Side-chain edits in a minibinder against a Micrococcus LytR/CpsA/Psr domain

A tryptophan, the only one in the target sequence, begins a glycine-containing loop that runs along the binding site. The target is a LytR/CpsA/Psr regulator C-terminal domain-containing protein from Micrococcus, possibly just one domain of it, and the binder is a 72-residue minibinder. Every structure and effect described here is a computed prediction, with nothing measured in a laboratory.

Target sequence: MRGTHVTVYNATRSQGLAASYAQRLTSAGYTSVDAKNWSGYGIQSSTVLYNGSANKAAAEAVGKELGFPVMQTPNLQVNGVAVVVTG

Starting binder: DKYLTAEEVEIIDQGFLGLTIRMQKEIKKLKKSGELEKAKELEEKYKIVANIHAKFMKQAKKDLAEEKKLNQ

The two are predicted to dock like this:
């Protein structure tokens, strides 16, 4: 479960926000965590995203760890679980 | 030069994701407030957008692979 890849996207202008969340996940035992900037528009609140039933349990665990709602998002291209953070 | 770059594809992909996430959240809000007719209308539009997103990504991945072959 914690071997699932997690990509954390920073949807703010605050440098280091995604990296700090990624470090929290690494400290919680996630072994494959990446931090990137969110280039898209329209993300208004922090959310955990997944696609496919194989990723649902991992997404729920990440959401519980971070305190964010979880949403199944069709066409998610990221391997595993994505987290978009707004603050 | 009819091919999008990988960066351009990523921007458009994330644009679709942002839009569909907003639509999903609004549909939930409408259902919660009992506005079921409006939720149904938005759900129909959401399905159209999600289908466009899927078609775009399928073609974009094929185009990026084709461009790589032509350049190598």
């Amino acid at each position: 479960m914690r071997g699932t890849h997690v990509t954390v996207y920073n949807a703010t202008r605050s440098q280091g926000l995604a990296a700090s969340y990624a470090q929290r996940l690494t400290s919680a035992g996630y072994t494959s965590v990446d931090a990137k900037n969110w280039s898209g528009y329209g993300i208004q609140s922090s959310t955990v995203l997944y696609n496919g039933s194989a990723n649902k349990a991992a997404a729920e665990a990440v959401g519980k760890e971070l305190g964010f709602p979880v949403m199944q998002t069709p066409n998610l291209q990221v391997n595993g679980v994505a987290v978009v953070v707004t603050g | 030069d009819k091919y999008l770059t990988a960066e351009e594809v990523e921007i458009i992909d994330q644009g679709f994701l942002g839009l569909t996430i907003r639509m999903q959240k609004e549909i939930k809000k409408l259902k919660k407030s009992g506005e079921l007719e409006k939720a149904k209308e938005l759900e129909e539009k959401y399905k159209i957008v999600a289908n466009i997103h899927a078609k775009f990504m399928k073609q974009a991945k094929k185009d990026l692979a084709e461009e790589k072959k032509l350049n190598q």

At the start, binder helix 1 lies against the target loop beginning at Trp38 and the strand residues Thr47, Leu49 and Met71. Helix 2 meets a second target loop at Pro74, Asn75 and Gln77. Each candidate is made from, and compared with, the current lead, initially the starting binder. All edits are to the binder.

(1) The first candidate combines Gly15→Arg and Arg22→Ile in helix 1. Gly15 only grazes target Gly40, and Arg22 rests against target Gly42. The pair is predicted to improve binding, and both edits are carried forward. Arg15 hydrogen-bonds to the backbone of target Ser39 and lies along Gly40 and Tyr41, while Ile22 keeps the Gly42 contact. A salt bridge also forms between binder Glu10 and target Lys36. Fuller coverage of the loop may explain the gain, though neither edit can be credited alone.

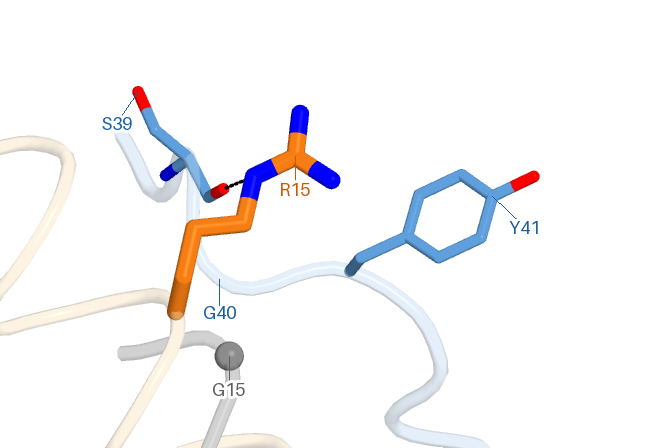
Gly15→Arg, with the old residue in gray, the new side chain in orange and target Ser39, Gly40 and Tyr41 in blue. Throughout, dashed lines are the polar contacts of just the one model drawn; the text counts only contacts that most of the models share.

(2) Gly18→Tyr places an aromatic ring where the glycine lightly brushes target Trp38, Gly40, Tyr41 and Ile43. The result is a large predicted loss, and the edit is dropped. Tyr18 contacts target Tyr41 and Ile43, but binder Ile11 parts from target Ser39, and binder Arg15 from target Gly40. The helix probably runs too close to the loop here to accept a ring without displacing its neighbors.

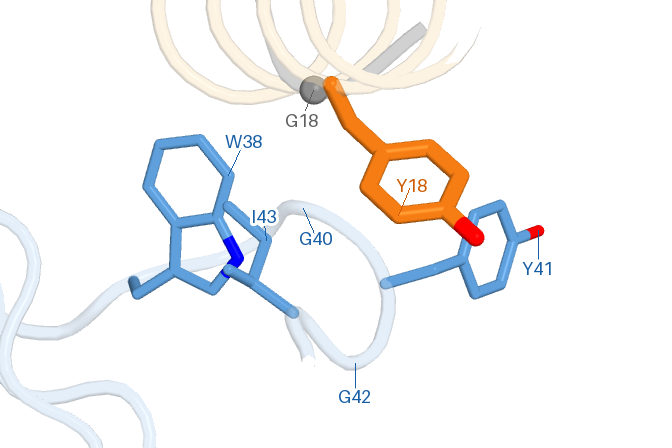
Gly18→Tyr beside target Trp38, Gly40, Tyr41 and Ile43.

(3) Gly18→Ser replaces the same glycine, with its faint loop contacts, by a small polar residue. Predicted binding is essentially unchanged, so the current lead stands. Ser18 touches target Gly40 and Tyr41 and hydrogen-bonds to the Tyr41 backbone. Binder Ile11, Gln14 and Arg15 meanwhile give up packing against target Ser39 or Gly40, which may cancel the benefit.

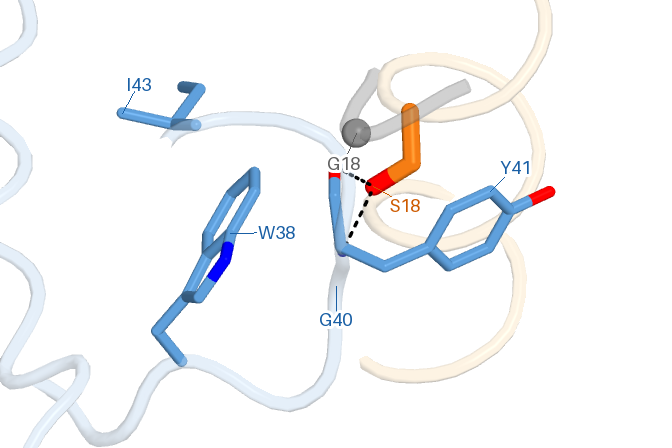
Gly18→Ser with target Trp38, Gly40, Tyr41 and Ile43.

(4) This candidate carries Gln14→Asn and Thr20→Glu. Gln14 contacts target Tyr9, Trp38 and Ser39 and hydrogen-bonds to the Ser39 backbone; Thr20 hydrogen-bonds to target Asn75. The combination is computed to be favorable and becomes the current lead. Asn14 keeps the same contacts apart from Tyr9, and Glu20 still bonds to Asn75. In helix 2, binder Ala50 and Lys61 gain hydrogen bonds to target Asn75 and Gln77, respectively. The helices may seat better together, but the share of each edit is unresolved.

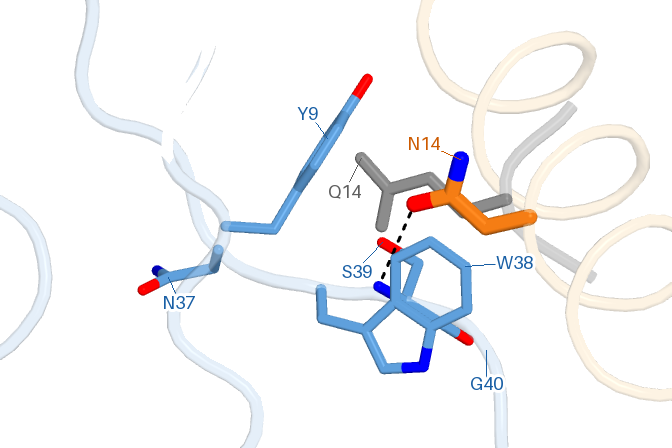
Gln14→Asn near target Tyr9, Trp38 and Ser39.

(5) Arg15→Glu reverses the charge of a residue that lies along target Gly40 and Tyr41, hydrogen-bonding to Tyr41 and the Ser39 backbone. The predicted effect is negative, and Arg15 stays. Glu15 still touches Gly40 and Tyr41 and bonds to the Tyr41 backbone, but the Ser39 bond is gone. Arginine's longer reach and its ability to donate hydrogen bonds plausibly suit this loop better than a carboxylate does.

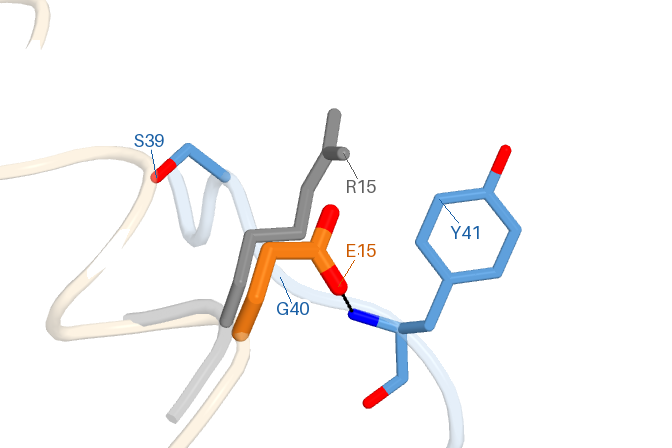
Arg15→Glu alongside target Ser39, Gly40 and Tyr41.

(6) Asn14→Tyr is paired with Lys61→Gln. Asn14 sits against target Trp38 and bonds to the Ser39 backbone, while Lys61 bonds to target Gln77. Together the edits are predicted to impair binding severely, and neither is kept. Tyr14 hydrogen-bonds to target Tyr9 but forfeits the Trp38 contact and the backbone bond, and binder Glu10 loses its salt bridge. Gln61 still bonds to Gln77, so the bulky tyrosine is the likelier cause, although it is not tested alone.

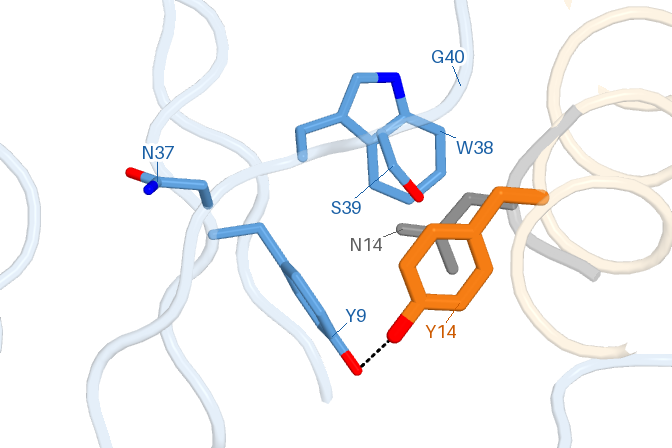
Asn14→Tyr with target Tyr9, Trp38 and Ser39.

(7) Gly18→Ser is now made in a binder carrying Asn14 and Glu20, where the glycine skims target Trp38 and Tyr41. It yields a predicted gain and enters the current lead. Ser18 hydrogen-bonds to target Trp38 as well as the Tyr41 backbone, and binder Lys25 gains bonds to target Ser45. The contacts sacrificed in candidate 3 are not lost here, suggesting that the value of a small hydroxyl depends on how the surrounding residues position the helix.

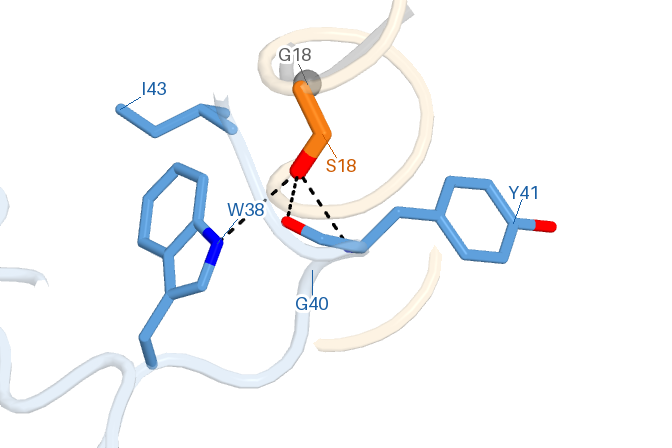
Gly18→Ser among target Trp38, Gly40, Tyr41 and Ile43.

(8) The edits are Glu10→Gly and Glu26→Arg. Glu10 forms the salt bridge with target Lys36, and Glu26 has marginal contact with target Gln44. The computed effect is neutral, and the edits are not adopted. Gly10 cannot make the bridge, and Arg26 remains marginal. This peripheral charge pair appears dispensable, unless other changes, such as a new bond from binder Asn14 to target Ser39, compensate.

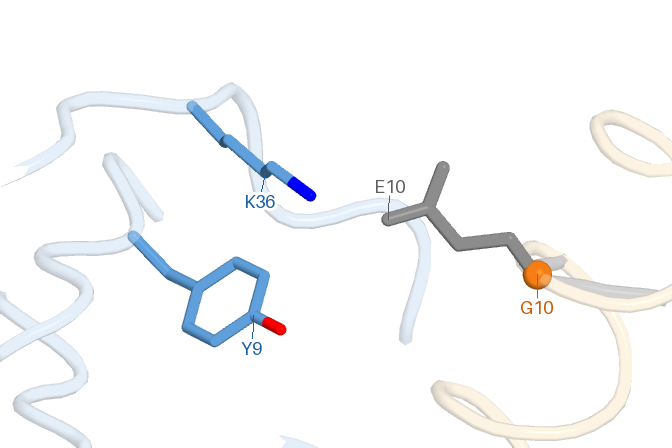
Glu10→Gly opposite target Tyr9 and Lys36.

(9) Ile22→Leu comes with Met57→Arg. Ile22 now lies against target Ile43 and Gln44, its backbone hydrogen-bonding to Gln44, and Met57 touches target Gln77. The pair is computed to be strongly unfavorable, leaving the current lead in place. Both new side chains keep those packing partners, but the bond to Gln44 disappears, as does the one between binder Lys61 and target Gln77. Altered branching at position 22 or an extra positive charge near Lys61 could be responsible; the contacts do not readily explain so large an effect.

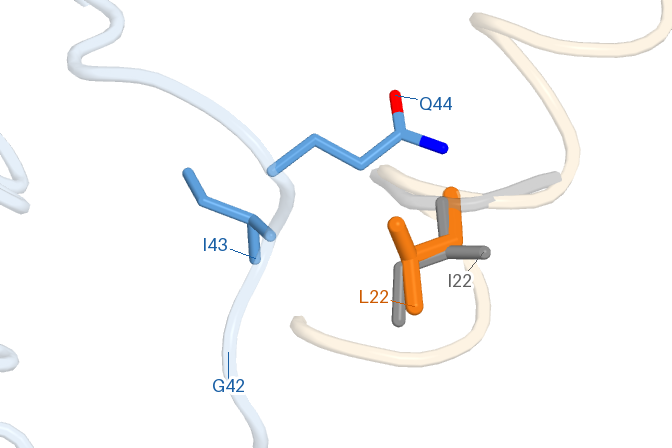
Ile22→Leu next to target Gly42, Ile43 and Gln44.

(10) Lys25→Phe changes a residue that contacts target Gln44, Thr47 and Met71 and hydrogen-bonds to Ser45 and Thr47. The edit is predicted to impair binding and is set aside. Phe25 touches only Met71. Lysine seems to suit this mixed surface because its carbon chain can lie on the methionine while its amine reaches oxygen atoms, to which a phenyl ring offers no comparable bond.

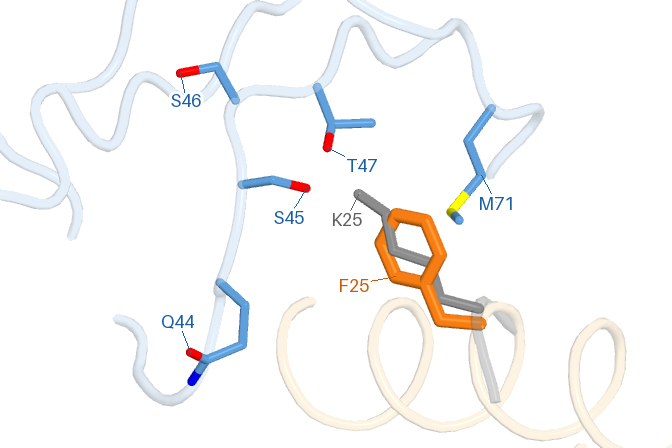
Lys25→Phe with target Gln44, Ser45, Thr47 and Met71.

(11) Asn14→Gln, Ser18→Gly, Glu20→Thr and Ile22→Arg restore the starting residues at these positions. On the target, Asn14 bonds to Ser39, Ser18 to Trp38 and Tyr41, and Glu20 to Asn75, while Ile22 meets Ile43 and Gln44. A large predicted loss follows, and the current lead is retained. Gln14 and Thr20 preserve their predecessors' hydrogen bonds, but Gly18 makes none, Arg22 contacts only target Gly42, and binder Lys25 releases target Ser45. Arg15, the sole remaining difference from the start, thus appears insufficient to account for the accumulated gains.

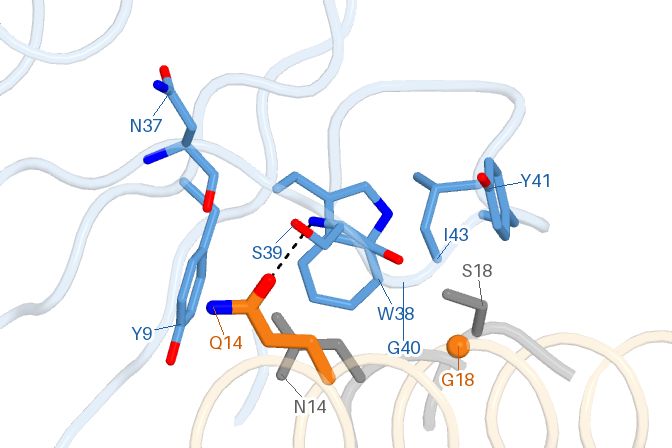
Asn14→Gln and Ser18→Gly with target Tyr9, Trp38, Ser39 and Tyr41.

(12) This candidate joins Arg15→Ser to Ala54→Met. Arg15 covers target Gly40 and Tyr41 and bonds to the Ser39 backbone, whereas Ala54 just reaches target Asn75. The predicted effect is strongly negative, and both edits are discarded. Ser15 hardly meets the loop, binder Ser18 loses its packing against Gly40 and Tyr41, and Met54 gains no firm contact. Reduced loop coverage is a plausible cause, though added bulk at position 54 may contribute.

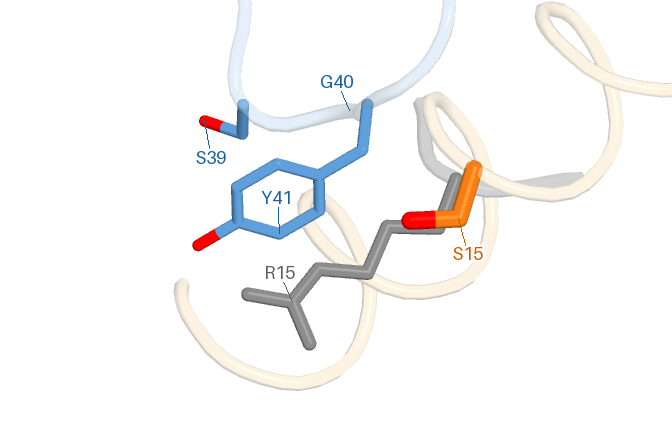
Arg15→Ser beside target Ser39, Gly40 and Tyr41.

(13) Lys55→Gln removes a charge from a helix 2 position that has no persistent contact with the target. No appreciable change in binding is predicted, and the current lead keeps Lys55. Gln55 likewise stays clear of the target, which probably explains the tolerance. Binder Arg15 and Lys25 lose their bonds to the target backbone, hinting that these are not essential.

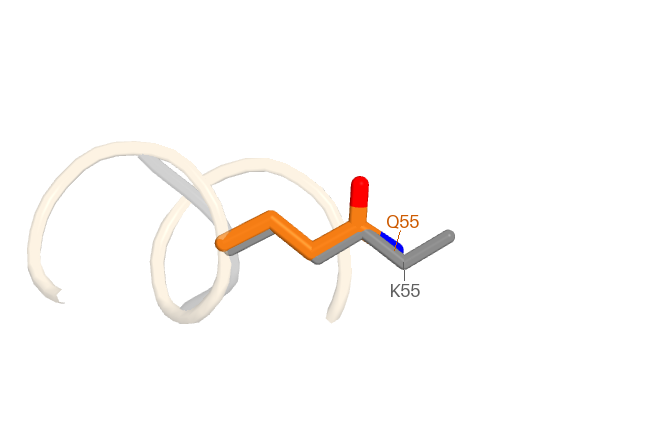
Lys55→Gln, with no target residue near enough to be drawn.

(14) Ile11→Leu, Asn14→Asp, Ile22→Met and Ala50→Leu are made together. On the target, Ile11 touches Ser39, Asn14 meets Trp38 and Ser39, Ile22 meets Ile43 and Gln44, and the Ala50 backbone bonds to Asn75. The set is predicted to impair binding greatly and is not kept. Asp14 preserves the asparagine's contacts and Leu50 adds target Pro74, but Leu11 loosens from Ser39 and Met22 disengages. The lost contacts at position 22 may matter, although any of the edits could contribute.

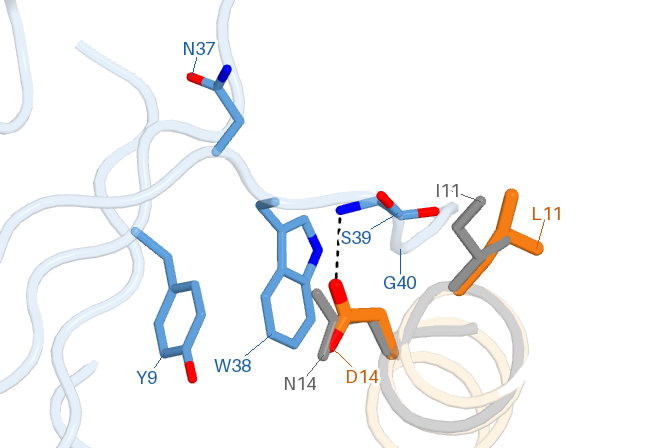
Asn14→Asp and Ile11→Leu near target Tyr9, Trp38 and Ser39.

(15) Ile22→Lys alone alters the residue lying against target Ile43 and Gln44. It is computed to be unfavorable, so Ile22 remains. Lys22 finds no lasting partner, binder Ile21 leaves target Ile43, and binder Lys25 loses its bonds to target Ser45. A compact, β-branched hydrophobic side chain may steady this stretch of the interface, a reading consistent with the candidates containing Leu22, Met22 or Arg22.

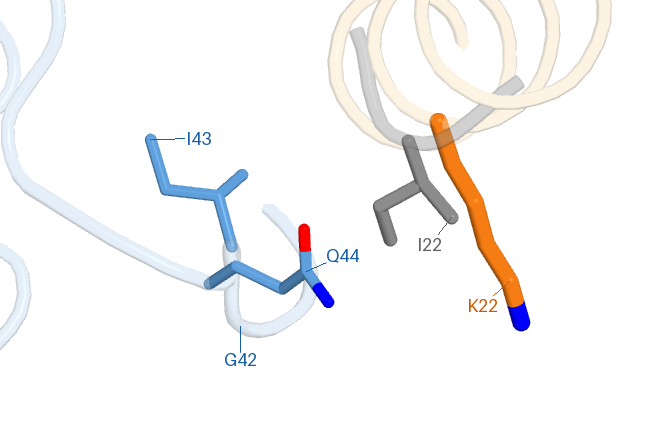
Ile22→Lys with target Gly42, Ile43 and Gln44.

(16) This candidate combines Asp1→Ser, Glu20→Thr, Ala54→Gly and Lys55→Gln. Glu20 hydrogen-bonds to target Asn75, Ala54 grazes it, and Asp1 and Lys55 lie outside the interface. The predicted effect is positive, and all four edits pass into the current lead. None of the new residues makes a firm contact, with Thr20 only brushing target Thr73. Elsewhere, binder Leu17, Leu19 and Tyr46 gain packing against target Leu49, Tyr41 and Pro74, respectively, while some hydrogen bonds lapse, including that from binder Ser18 to target Trp38. Smaller residues near Asn75 may let the helices settle closer, but no single edit is shown to be responsible.

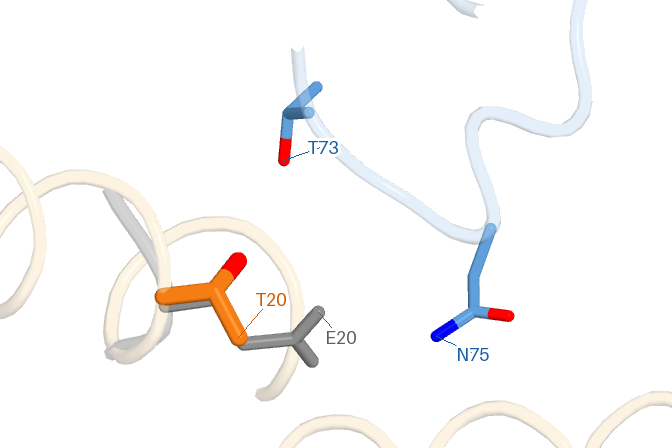
Glu20→Thr near target Thr73 and Asn75.

(17) Gln24→Lys accompanies Glu26→Phe. Gln24 rests on target Met71 and bonds to the Gln72 backbone; Glu26 skims target Gln44. Predicted binding stays about level, and the current lead is unchanged. Lys24 reproduces the glutamine's contacts, and Phe26 remains at the fringe. Position 24 seems to accept either long side chain, each ending in a hydrogen-bond donor.

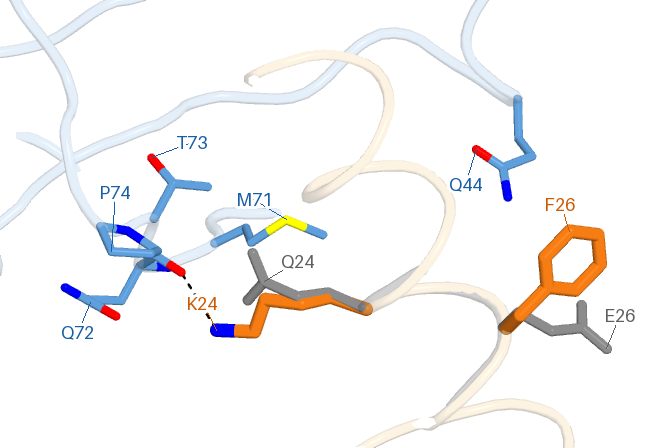
Gln24→Lys and Glu26→Phe with target Gln44, Met71 and Gln72.

(18) The edits are Ser18→Val and His53→Ser. Ser18 touches target Gly40 and Tyr41 and bonds to the Tyr41 backbone, and His53 leans on target Asn75. The outcome is a large predicted loss, and neither edit is retained. Val18 contacts target Trp38 and Ile43 instead, binder Ile11 and Asn14 separate from target Ser39, and Ser53 scarcely reaches Asn75. As with Tyr18, extra bulk may pry the helix from the loop, although removing the histidine could also be costly.

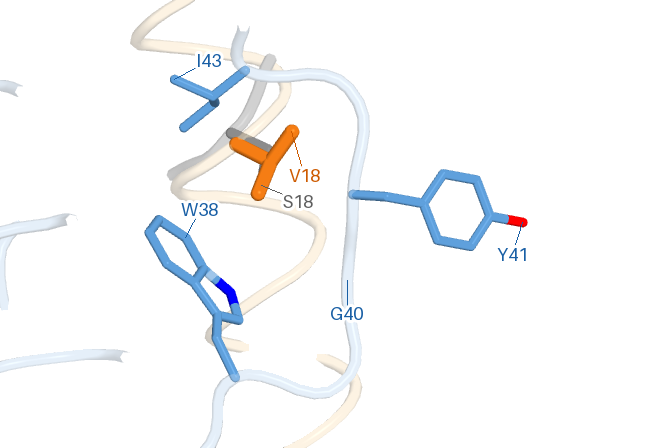
Ser18→Val among target Trp38, Gly40, Tyr41 and Ile43.

(19) Arg15→Gln is combined with Lys25→Phe. Arg15 lies along target Gly40 and Tyr41; Lys25 contacts target Gln44 and Met71 and bonds to Ser45 and Thr47. The pair is computed to be unfavorable and is not adopted. Gln15 trades its packing for a bond to the Tyr41 backbone, while binder Ser18 loses its own bond there. Phe25 touches target Thr47, Pro69 and Met71 without hydrogen bonding. In line with candidate 10, nonpolar contact probably fails to replace the lysine's bonds, though Gln15 may add to the loss.

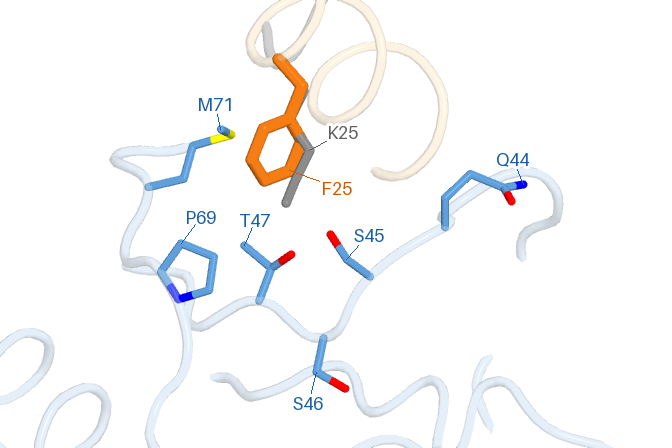
Lys25→Phe beside target Ser45, Thr47, Pro69 and Met71.

The best design overall is candidate 16, which has a confidently modelled interface and a large predicted gain over the starting binder. Its net edits are Asp1→Ser, Gln14→Asn, Gly15→Arg, Gly18→Ser, Arg22→Ile, Ala54→Gly and Lys55→Gln, position 20 having returned to threonine.

Final binder: SKYLTAEEVEIIDNRFLSLTIIMQKEIKKLKKSGELEKAKELEEKYKIVANIHGQFMKQAKKDLAEEKKLNQ

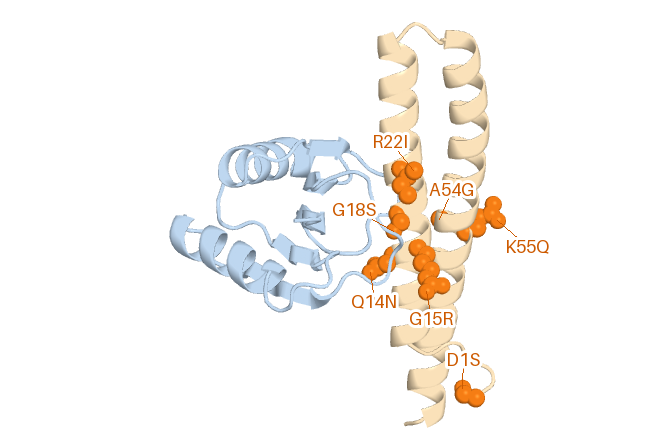
The final complex, with the target in pale blue, the binder in pale orange and side chains that differ from the start as orange spheres.

The predictions favor a helix fitted closely to the target loop from Trp38 to Ser45. Single edits support a long hydrogen-bond donor, arginine, at binder position 15; a small serine at 18, given suitable neighbors; isoleucine at 22, against target Ile43 and Gln44; and lysine at 25, bonding to target Ser45 and Thr47. Binder Asn14, against target Trp38 and Ser39, is supported only in combination with other edits. Binder Leu17 and Ile21 supply the hydrophobic center over target Trp38, Ile43, Leu49 and Met71, but are never varied. Binder Tyr46, Ala50, His53, Met57 and Lys61 line the target's second loop, where small residues at binder positions 20 and 54 may help.

The predictions tolerate the charge changes tried at binder positions 10, 24, 26 and 55. They disfavor tyrosine at 18, glutamate at 15, lysine at 22 and phenylalanine at 25. With less certainty, because the edits come in groups, they also argue against a ring at 14, a shorter side chain at 15, valine at 18, and even leucine or methionine in place of Ile22.